The binder covered a surface of an iron chaperone from Bacteroidota, formed by several strands, their adjoining loops and the N-terminal segment.

Target sequence: MNKTYKTIDEYIDLQEPRVRSVLERVRKAISKAAPNATETISYAMPTFKYYGYLVHFAVFKNHIGLYPSPDVIVAFEEELKEYKTSKKAVQFLLHKPIPYDLIANITKFRVKQNYDKAKKI

Starting binder, an 81-residue minibinder: SFQDLIAKAVITIRILGKIDGLSQEKIDEKIMALPEKAIELDKDENKEPEVSLEEVIEFLSKQFPNLDKKIIRKVVEKQLN

Predicted starting complex, target first:
Amino acid sequence: MNKTYKTIDEYIDLQEPRVRSVLERVRKAISKAAPNATETISYAMPTFKYYGYLVHFAVFKNHIGLYPSPDVIVAFEEELKEYKTSKKAVQFLLHKPIPYDLIANITKFRVKQNYDKAKKI
Amino acid sequence: SFQDLIAKAVITIRILGKIDGLSQEKIDEKIMALPEKAIELDKDENKEPEVSLEEVIEFLSKQFPNLDKKIIRKVVEKQLN
């Protein structure tokens, strides 16, 4: 639809019913892994922040896109080898199991990165 | 703002994709690539990227080579208002 989103709740509510539960599970996996992160919308996507941008995700017709950072794509290369990746993103097909534990682990890695960077002098 | 520009660019790609007769899968490919480029341009959260109307139209013309640039401009101008 020709609308912009203000919250992750609104983003999910405007999606087709068939993907809403998956989106809530991705959101939950991230929020549990990053309990001090805040939610927003950035780049037209659900976004978590913790000392800056943490991760973004979006849904498309056939996949979830996760945008964790270039560092994650390199650092998790072995765990991500079965998924389609670009320099900044990874795709999880909706017709296959979504790897919520991997998403959580990626999020924990990003939390540590942002925390460590923010505490440098 | 840059965030508003990106949100409107996503909407614009959906509209242009339908005008161009693209499948939803092809439209999704173009939409999926936009946040990557936006994140790359927006590396410094304290400095908003400056993007002109003409740069947006040029980018979209490359994404939709079968569409007349006048059509692309009309849709972009409608969405940015």

The binder's first helix lay against target Y43 and the N-terminal segment, while its second crossed target F60 and Y67. All structures and binding effects described here were computed and would need experimental confirmation. Each candidate was made from the baseline, the best design so far, initially the starting binder. Residues belong to the binder unless assigned to the target.

## Candidate 1

The first edits were E25I/M32E/E36Q/I39L, all in helix 2. E25 grazed target N62, and M32 lay against target F60, H63 and Q91. E36 touched target Y67, S86 and K88, and I39 touched target Y43 and Y67. When these edits were introduced, predicted binding declined.

E32 gained hydrogen bonds to target H63 and Q91, but Q36 lost target K88, and L39 exchanged target Y67 for K88. The new bonds may not have repaid the cost of partly burying a charge, although no edit was isolated.

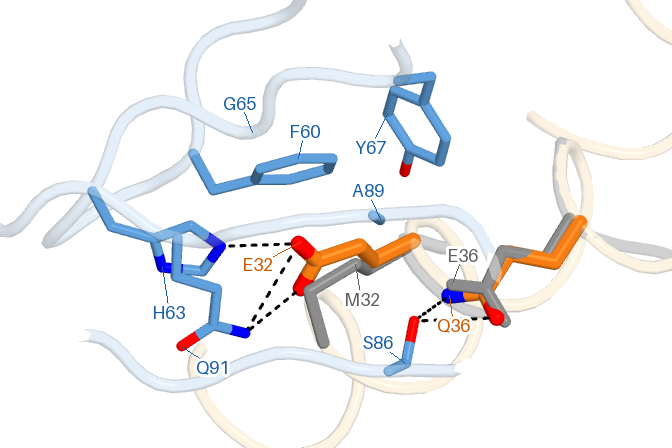
M32E and E36Q near target F60, H63, Y67, S86 and Q91, with old side chains gray, new ones orange and target residues blue. Each close-up shows one of several predicted models, with close polar atoms joined by dashes; a bond that most other predictions lack is treated as absent in the text.

## Candidate 2

In Q3N/A9V/D42N, Q3 had touched target S42 and the backbone of Y43, D42 had hydrogen-bonded to target Y43, and A9 had no steady contact. Against the baseline, predicted binding was much weaker.

The binder shifted. N3 bonded to the target backbone at I41, Y43 and A44, but contacts with target K3, T4 and K61 disappeared. Why such modest edits moved it was unclear.

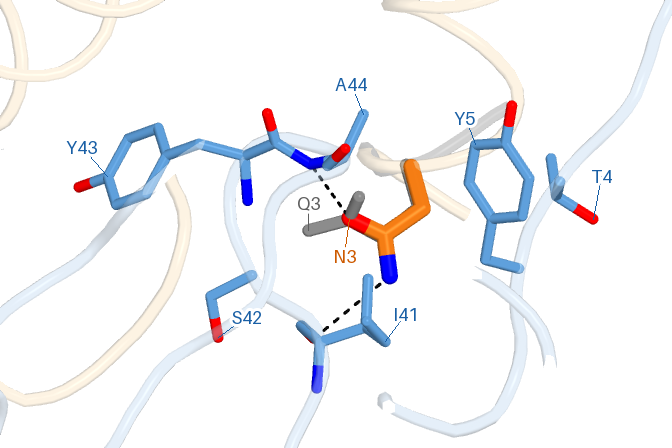
Q3N near target I41, S42, Y43 and A44, with the old binder laid onto the new pose.

## Candidate 3

Next came Q3K/A7T/R14N/P35L. Q3 met target S42 and Y43, A7 rested on target T4, R14 brushed target M1, and P35 sat against target M45 and Y67. These edits were expected to make binding neither stronger nor weaker, and the baseline stayed.

L35 additionally reached target Y43 and N14 bonded to target M1, while K3 traded target Y43 for Y53. Backbone hydrogen bonds from M32 and E45 were lost, so gains and losses may have cancelled.

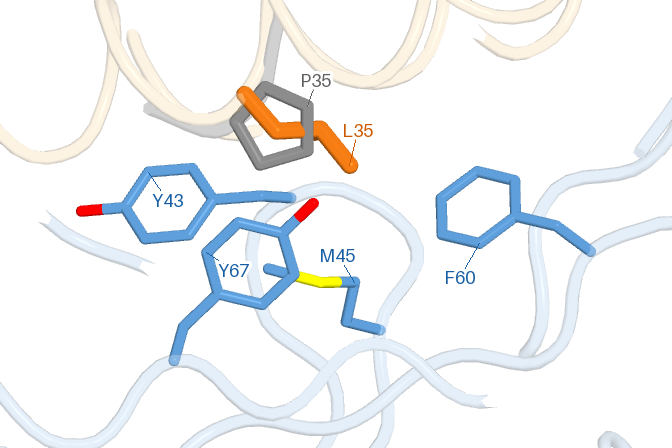
P35L among target Y43, M45, F60 and Y67.

## Candidate 4

I15E/M32K/A38D/E45N altered a faint contact with target N2, the methionine against target F60, an alanine against target Y43 and a glutamate bonded to the backbone of target Y53, respectively. With this set, modelled binding dropped sharply.

No reliable arrangement of the complex emerged. Placing charges against aromatic rings at positions 32 and 38 was a plausible cause.

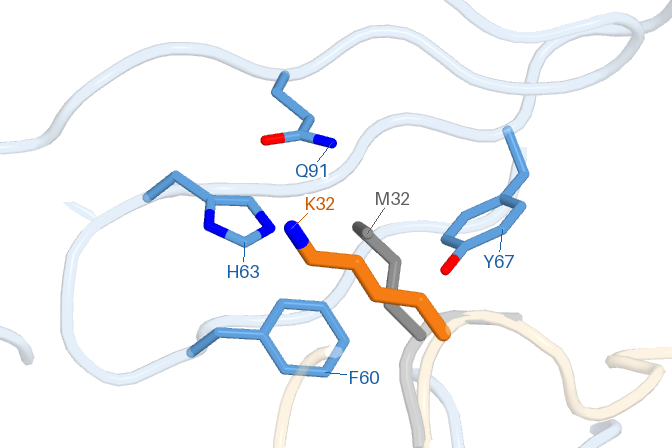
M32K near target F60, H63, Y67 and Q91, with the variant laid onto the earlier pose.

## Candidate 5

The single edit D28S replaced an aspartate that lay on target F60 and hydrogen-bonded to the backbone of target K61. Modelling suggested far poorer binding.

The binder could not be placed with confidence. Serine was probably too short to preserve that bond, and it lacked a charge suited to the neighbouring lysine.

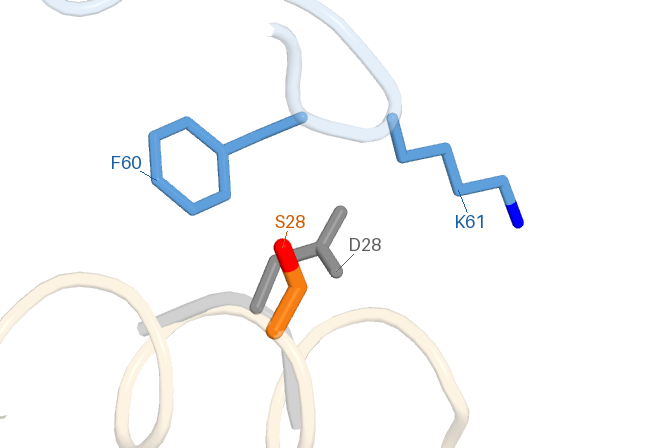
D28S beside target F60 and K61.

## Candidate 6

V10Q/I11M/E25A/E36P changed V10 and E25, which only grazed the target, I11, which rested on target N2 and K3, and E36, which bonded to target S86. With these edits applied, predicted binding was greatly reduced.

No dependable pose remained. Proline could not reproduce the glutamate's hydrogen bond and may have distorted helix 2, though the other edits could have contributed.

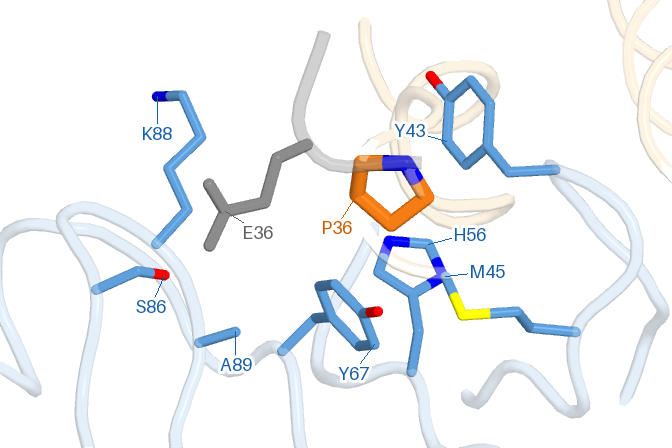
E36P near target Y67, S86 and K88, with the variant laid onto the earlier pose.

## Candidate 7

M32Q altered only the methionine lying against target F60, H63 and Q91. When it was introduced, predicted binding declined steeply.

The complex had no convincing pose. Because glutamine is similar in length to methionine, the result suggested that this site valued nonpolar character as well as reach.

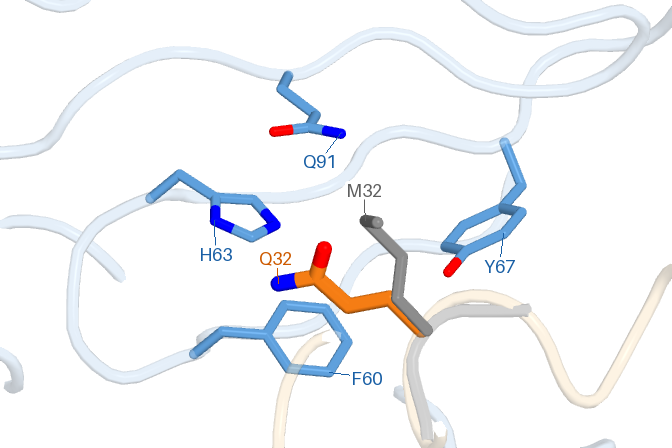
M32Q near target F60, H63, Y67 and Q91, with the variant laid onto the earlier pose.

## Candidate 8

In I6V/E25P/I31D/E36D, the isoleucines had rested on target Y43 and F60, respectively. E25 had brushed target N62, and E36 had reached target Y67, S86 and K88. Compared with the baseline, computed binding was far weaker.

The binder's placement was uncertain. Shortened side chains, a charge against target F60 and a proline within a helix were all possible liabilities that could not be separated.

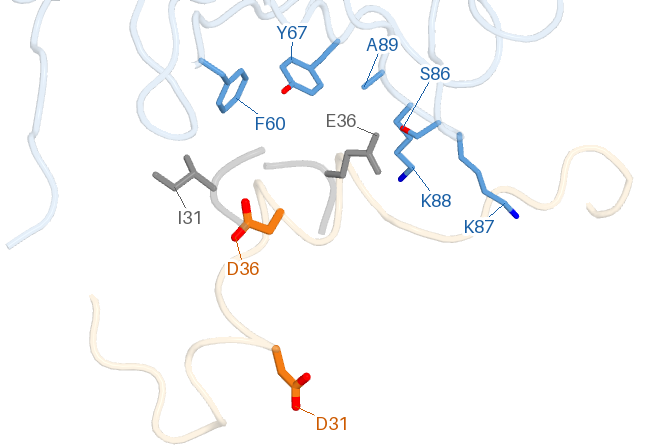
E36D and I31D near target F60, Y67, S86 and K88.

## Candidate 9

Q3N/K47N/L53E shortened the glutamine at target S42 and Y43 and changed two residues without steady target contacts. There was reason to expect stronger binding, and this candidate became the baseline.

N3 kept the hydrogen bond to the backbone of target Y43, N47 grazed target Y53, and E53 stayed clear of the target. These contacts did little to explain the gain, but Q3N, also present in candidate 2, was evidently not harmful in every setting.

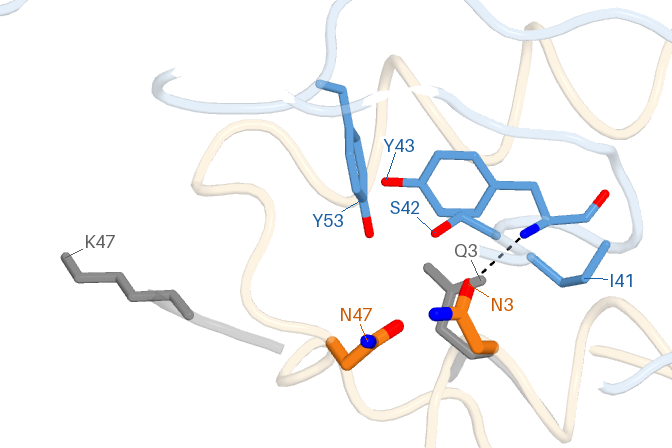
Q3N and K47N near target I41, S42, Y43 and Y53.

## Candidate 10

V10R/E40R/Q79R placed arginines where V10 had skimmed target A44, E40 had skimmed target K88, and Q79 had made no steady contact. Binding dropped markedly, according to the model.

The binder adopted a different pose, with none of the arginines steadily touching the target. Added positive charge may have been unwelcome near this lysine-bearing surface.

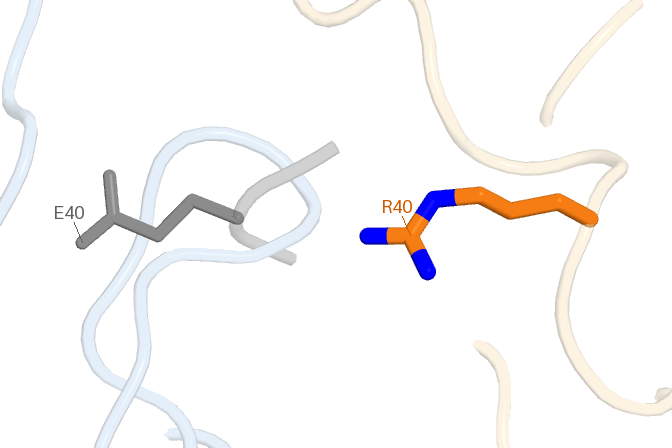
E40R, with the old binder laid onto the new pose and no target residue close enough to be drawn.

## Candidate 11

A7L/E25L/A38T enlarged the alanines against target T4 and Y43 and replaced E25, which in this baseline formed a salt bridge with target K61. The calculations suggested much poorer binding.

No trustworthy pose was found. Leucine could not keep the salt bridge, and branched side chains may have crowded positions 7 and 38, although threonine at 7 had been accommodated in candidate 3.

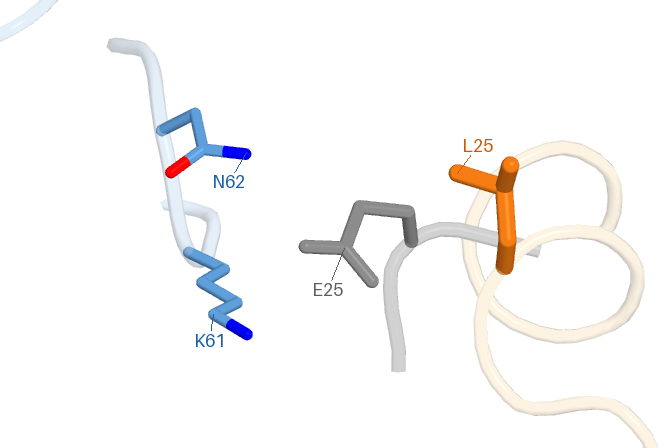
E25L near target K61 and N62, with the variant laid onto the earlier pose.

## Candidate 12

E36K reversed the charge of the residue that touched target Y67 and K88 and bonded to target S86. With this edit applied, binding was expected to be severely reduced.

The model could not settle on a pose. Lysine would have lacked the hydrogen-bond acceptor and faced target K87 and K88, making repulsion a likely factor.

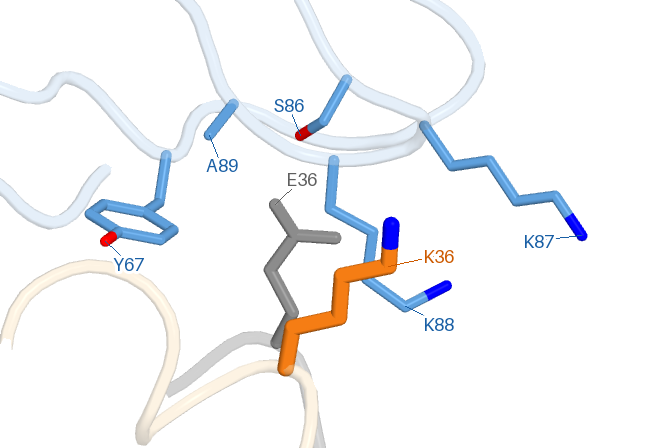
E36K near target Y67, S86, K87 and K88, with the variant laid onto the earlier pose.

## Candidate 13

D28G/I39Y/Q79K changed the aspartate at target F60 and K61, the isoleucine against target Y43, Y67 and K88, and the noncontacting Q79. On their introduction, predicted binding fell heavily.

The complex lacked a reliable structure. Given candidate 5, losing D28 might have sufficed, so the effect of tyrosine at 39 remained unknown.

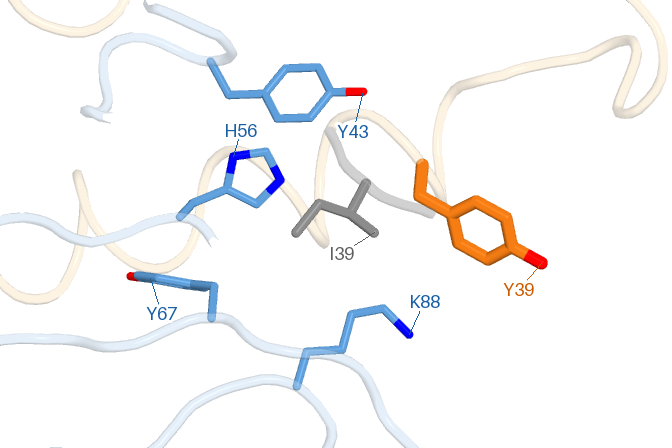
I39Y near target Y43, H56, Y67 and K88, with the variant laid onto the earlier pose.

## Candidate 14

P35H replaced the helix 2 proline that sat against target M45 and Y67. Relative to the baseline, predicted binding was stronger, and the edit was carried forward.

H35 kept both contacts, reached target F60, and hydrogen-bonded to target Y67 and the backbone of Y43, although backbone bonds from M32 and E45 were lost. Its ring apparently filled the site while satisfying polar groups, which the leucine side chain in candidate 3 could not do.

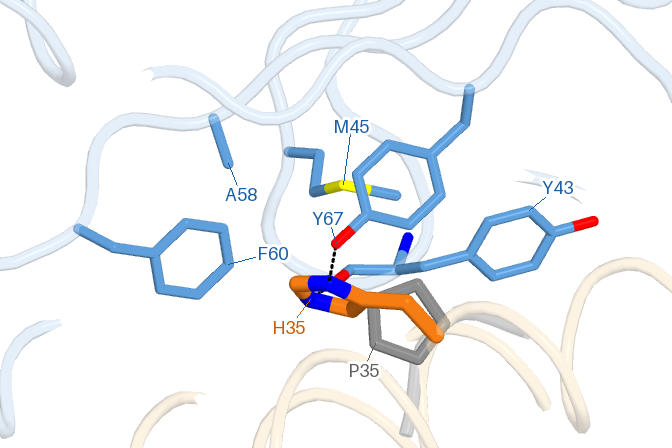
P35H among target Y43, M45, A58, F60 and Y67.

## Candidate 15

In F2Y/D4E/A9V/D42N, both F2 and D42 had touched target Y43, whereas D4 and A9 had no steady contacts. These edits were expected to strengthen binding, and they entered the baseline.

Y2 and N42 preserved the contacts with target Y43, and E4 brushed target T4. N3 gained target I41 and a bond to the backbone of A44, while E45 recovered its bond to target Y53. Subtle reseating may have helped. All the edits of candidate 2 were now present, suggesting that their effect depended on the surrounding sequence.

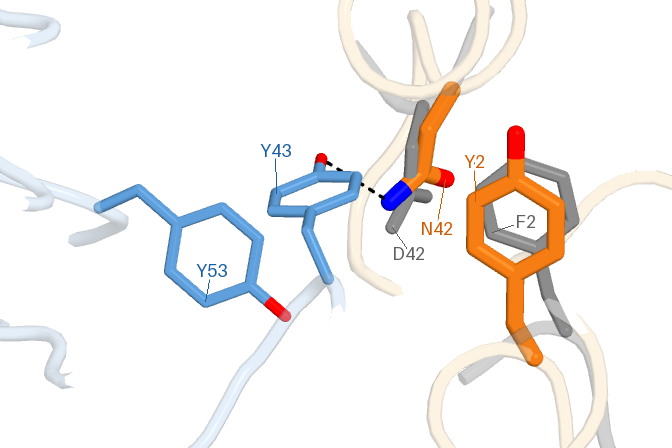
D42N and F2Y near target Y43 and Y53.

## Candidate 16

M32Y placed an aromatic ring where methionine lay against target F60, H63, Y67 and Q91. Modelled binding dropped sharply.

Y32 reached target A89 but lost H63, while E36 lost target Y67 and N3 its newly gained contacts. The rigid ring probably fitted less well than flexible methionine and disturbed the wider interface.

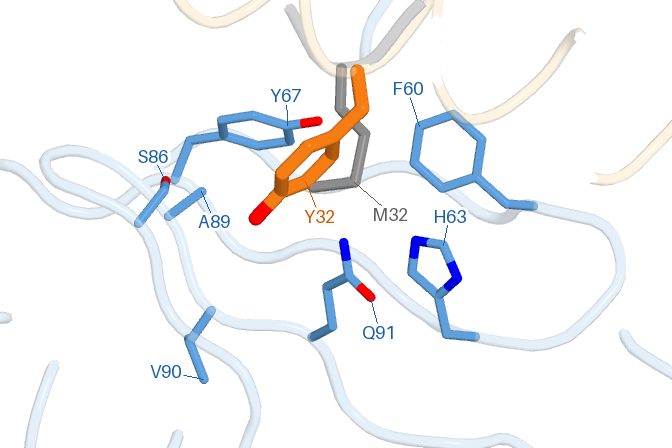
M32Y near target F60, H63, Y67, A89 and Q91.

## The resulting design

Candidate 15 was the best overall, carrying F2Y/Q3N/D4E/A9V/P35H/D42N/K47N/L53E. It had a confidently modelled interface and was predicted to bind far better than the starting binder.

Final sequence: SYNELIAKVVITIRILGKIDGLSQEKIDEKIMALHEKAIELNKDENNEPEVSEEEVIEFLSKQFPNLDKKIIRKVVEKQLN

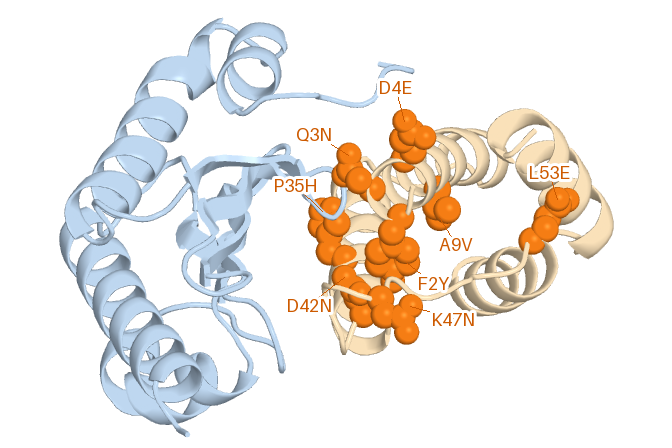
The whole final complex, with the target pale blue, the binder pale orange and side chains that differ from the start as orange spheres.

The predictions favoured a binder anchored through helix 2, with the clearest evidence coming from single edits. They supported aspartate at 28 beside target F60 and K61, flexible nonpolar methionine at 32, histidine at 35 between target Y43 and Y67, and glutamate at 36 facing target S86 and K88. Less directly, they supported nonpolar I31 against target F60, acidic E25 beside target K61, and an enclosure of target Y43 by Y2, I6, A38, I39 and N42, with N3 bonding to the adjacent target backbone.

The predictions disfavoured shortening D28, putting polar or aromatic side chains at 32, and reversing the charge at 36. Combined edits also cautioned against new prolines in helix 2, charges at 31 or 38, and extra positive charge near the target's lysines.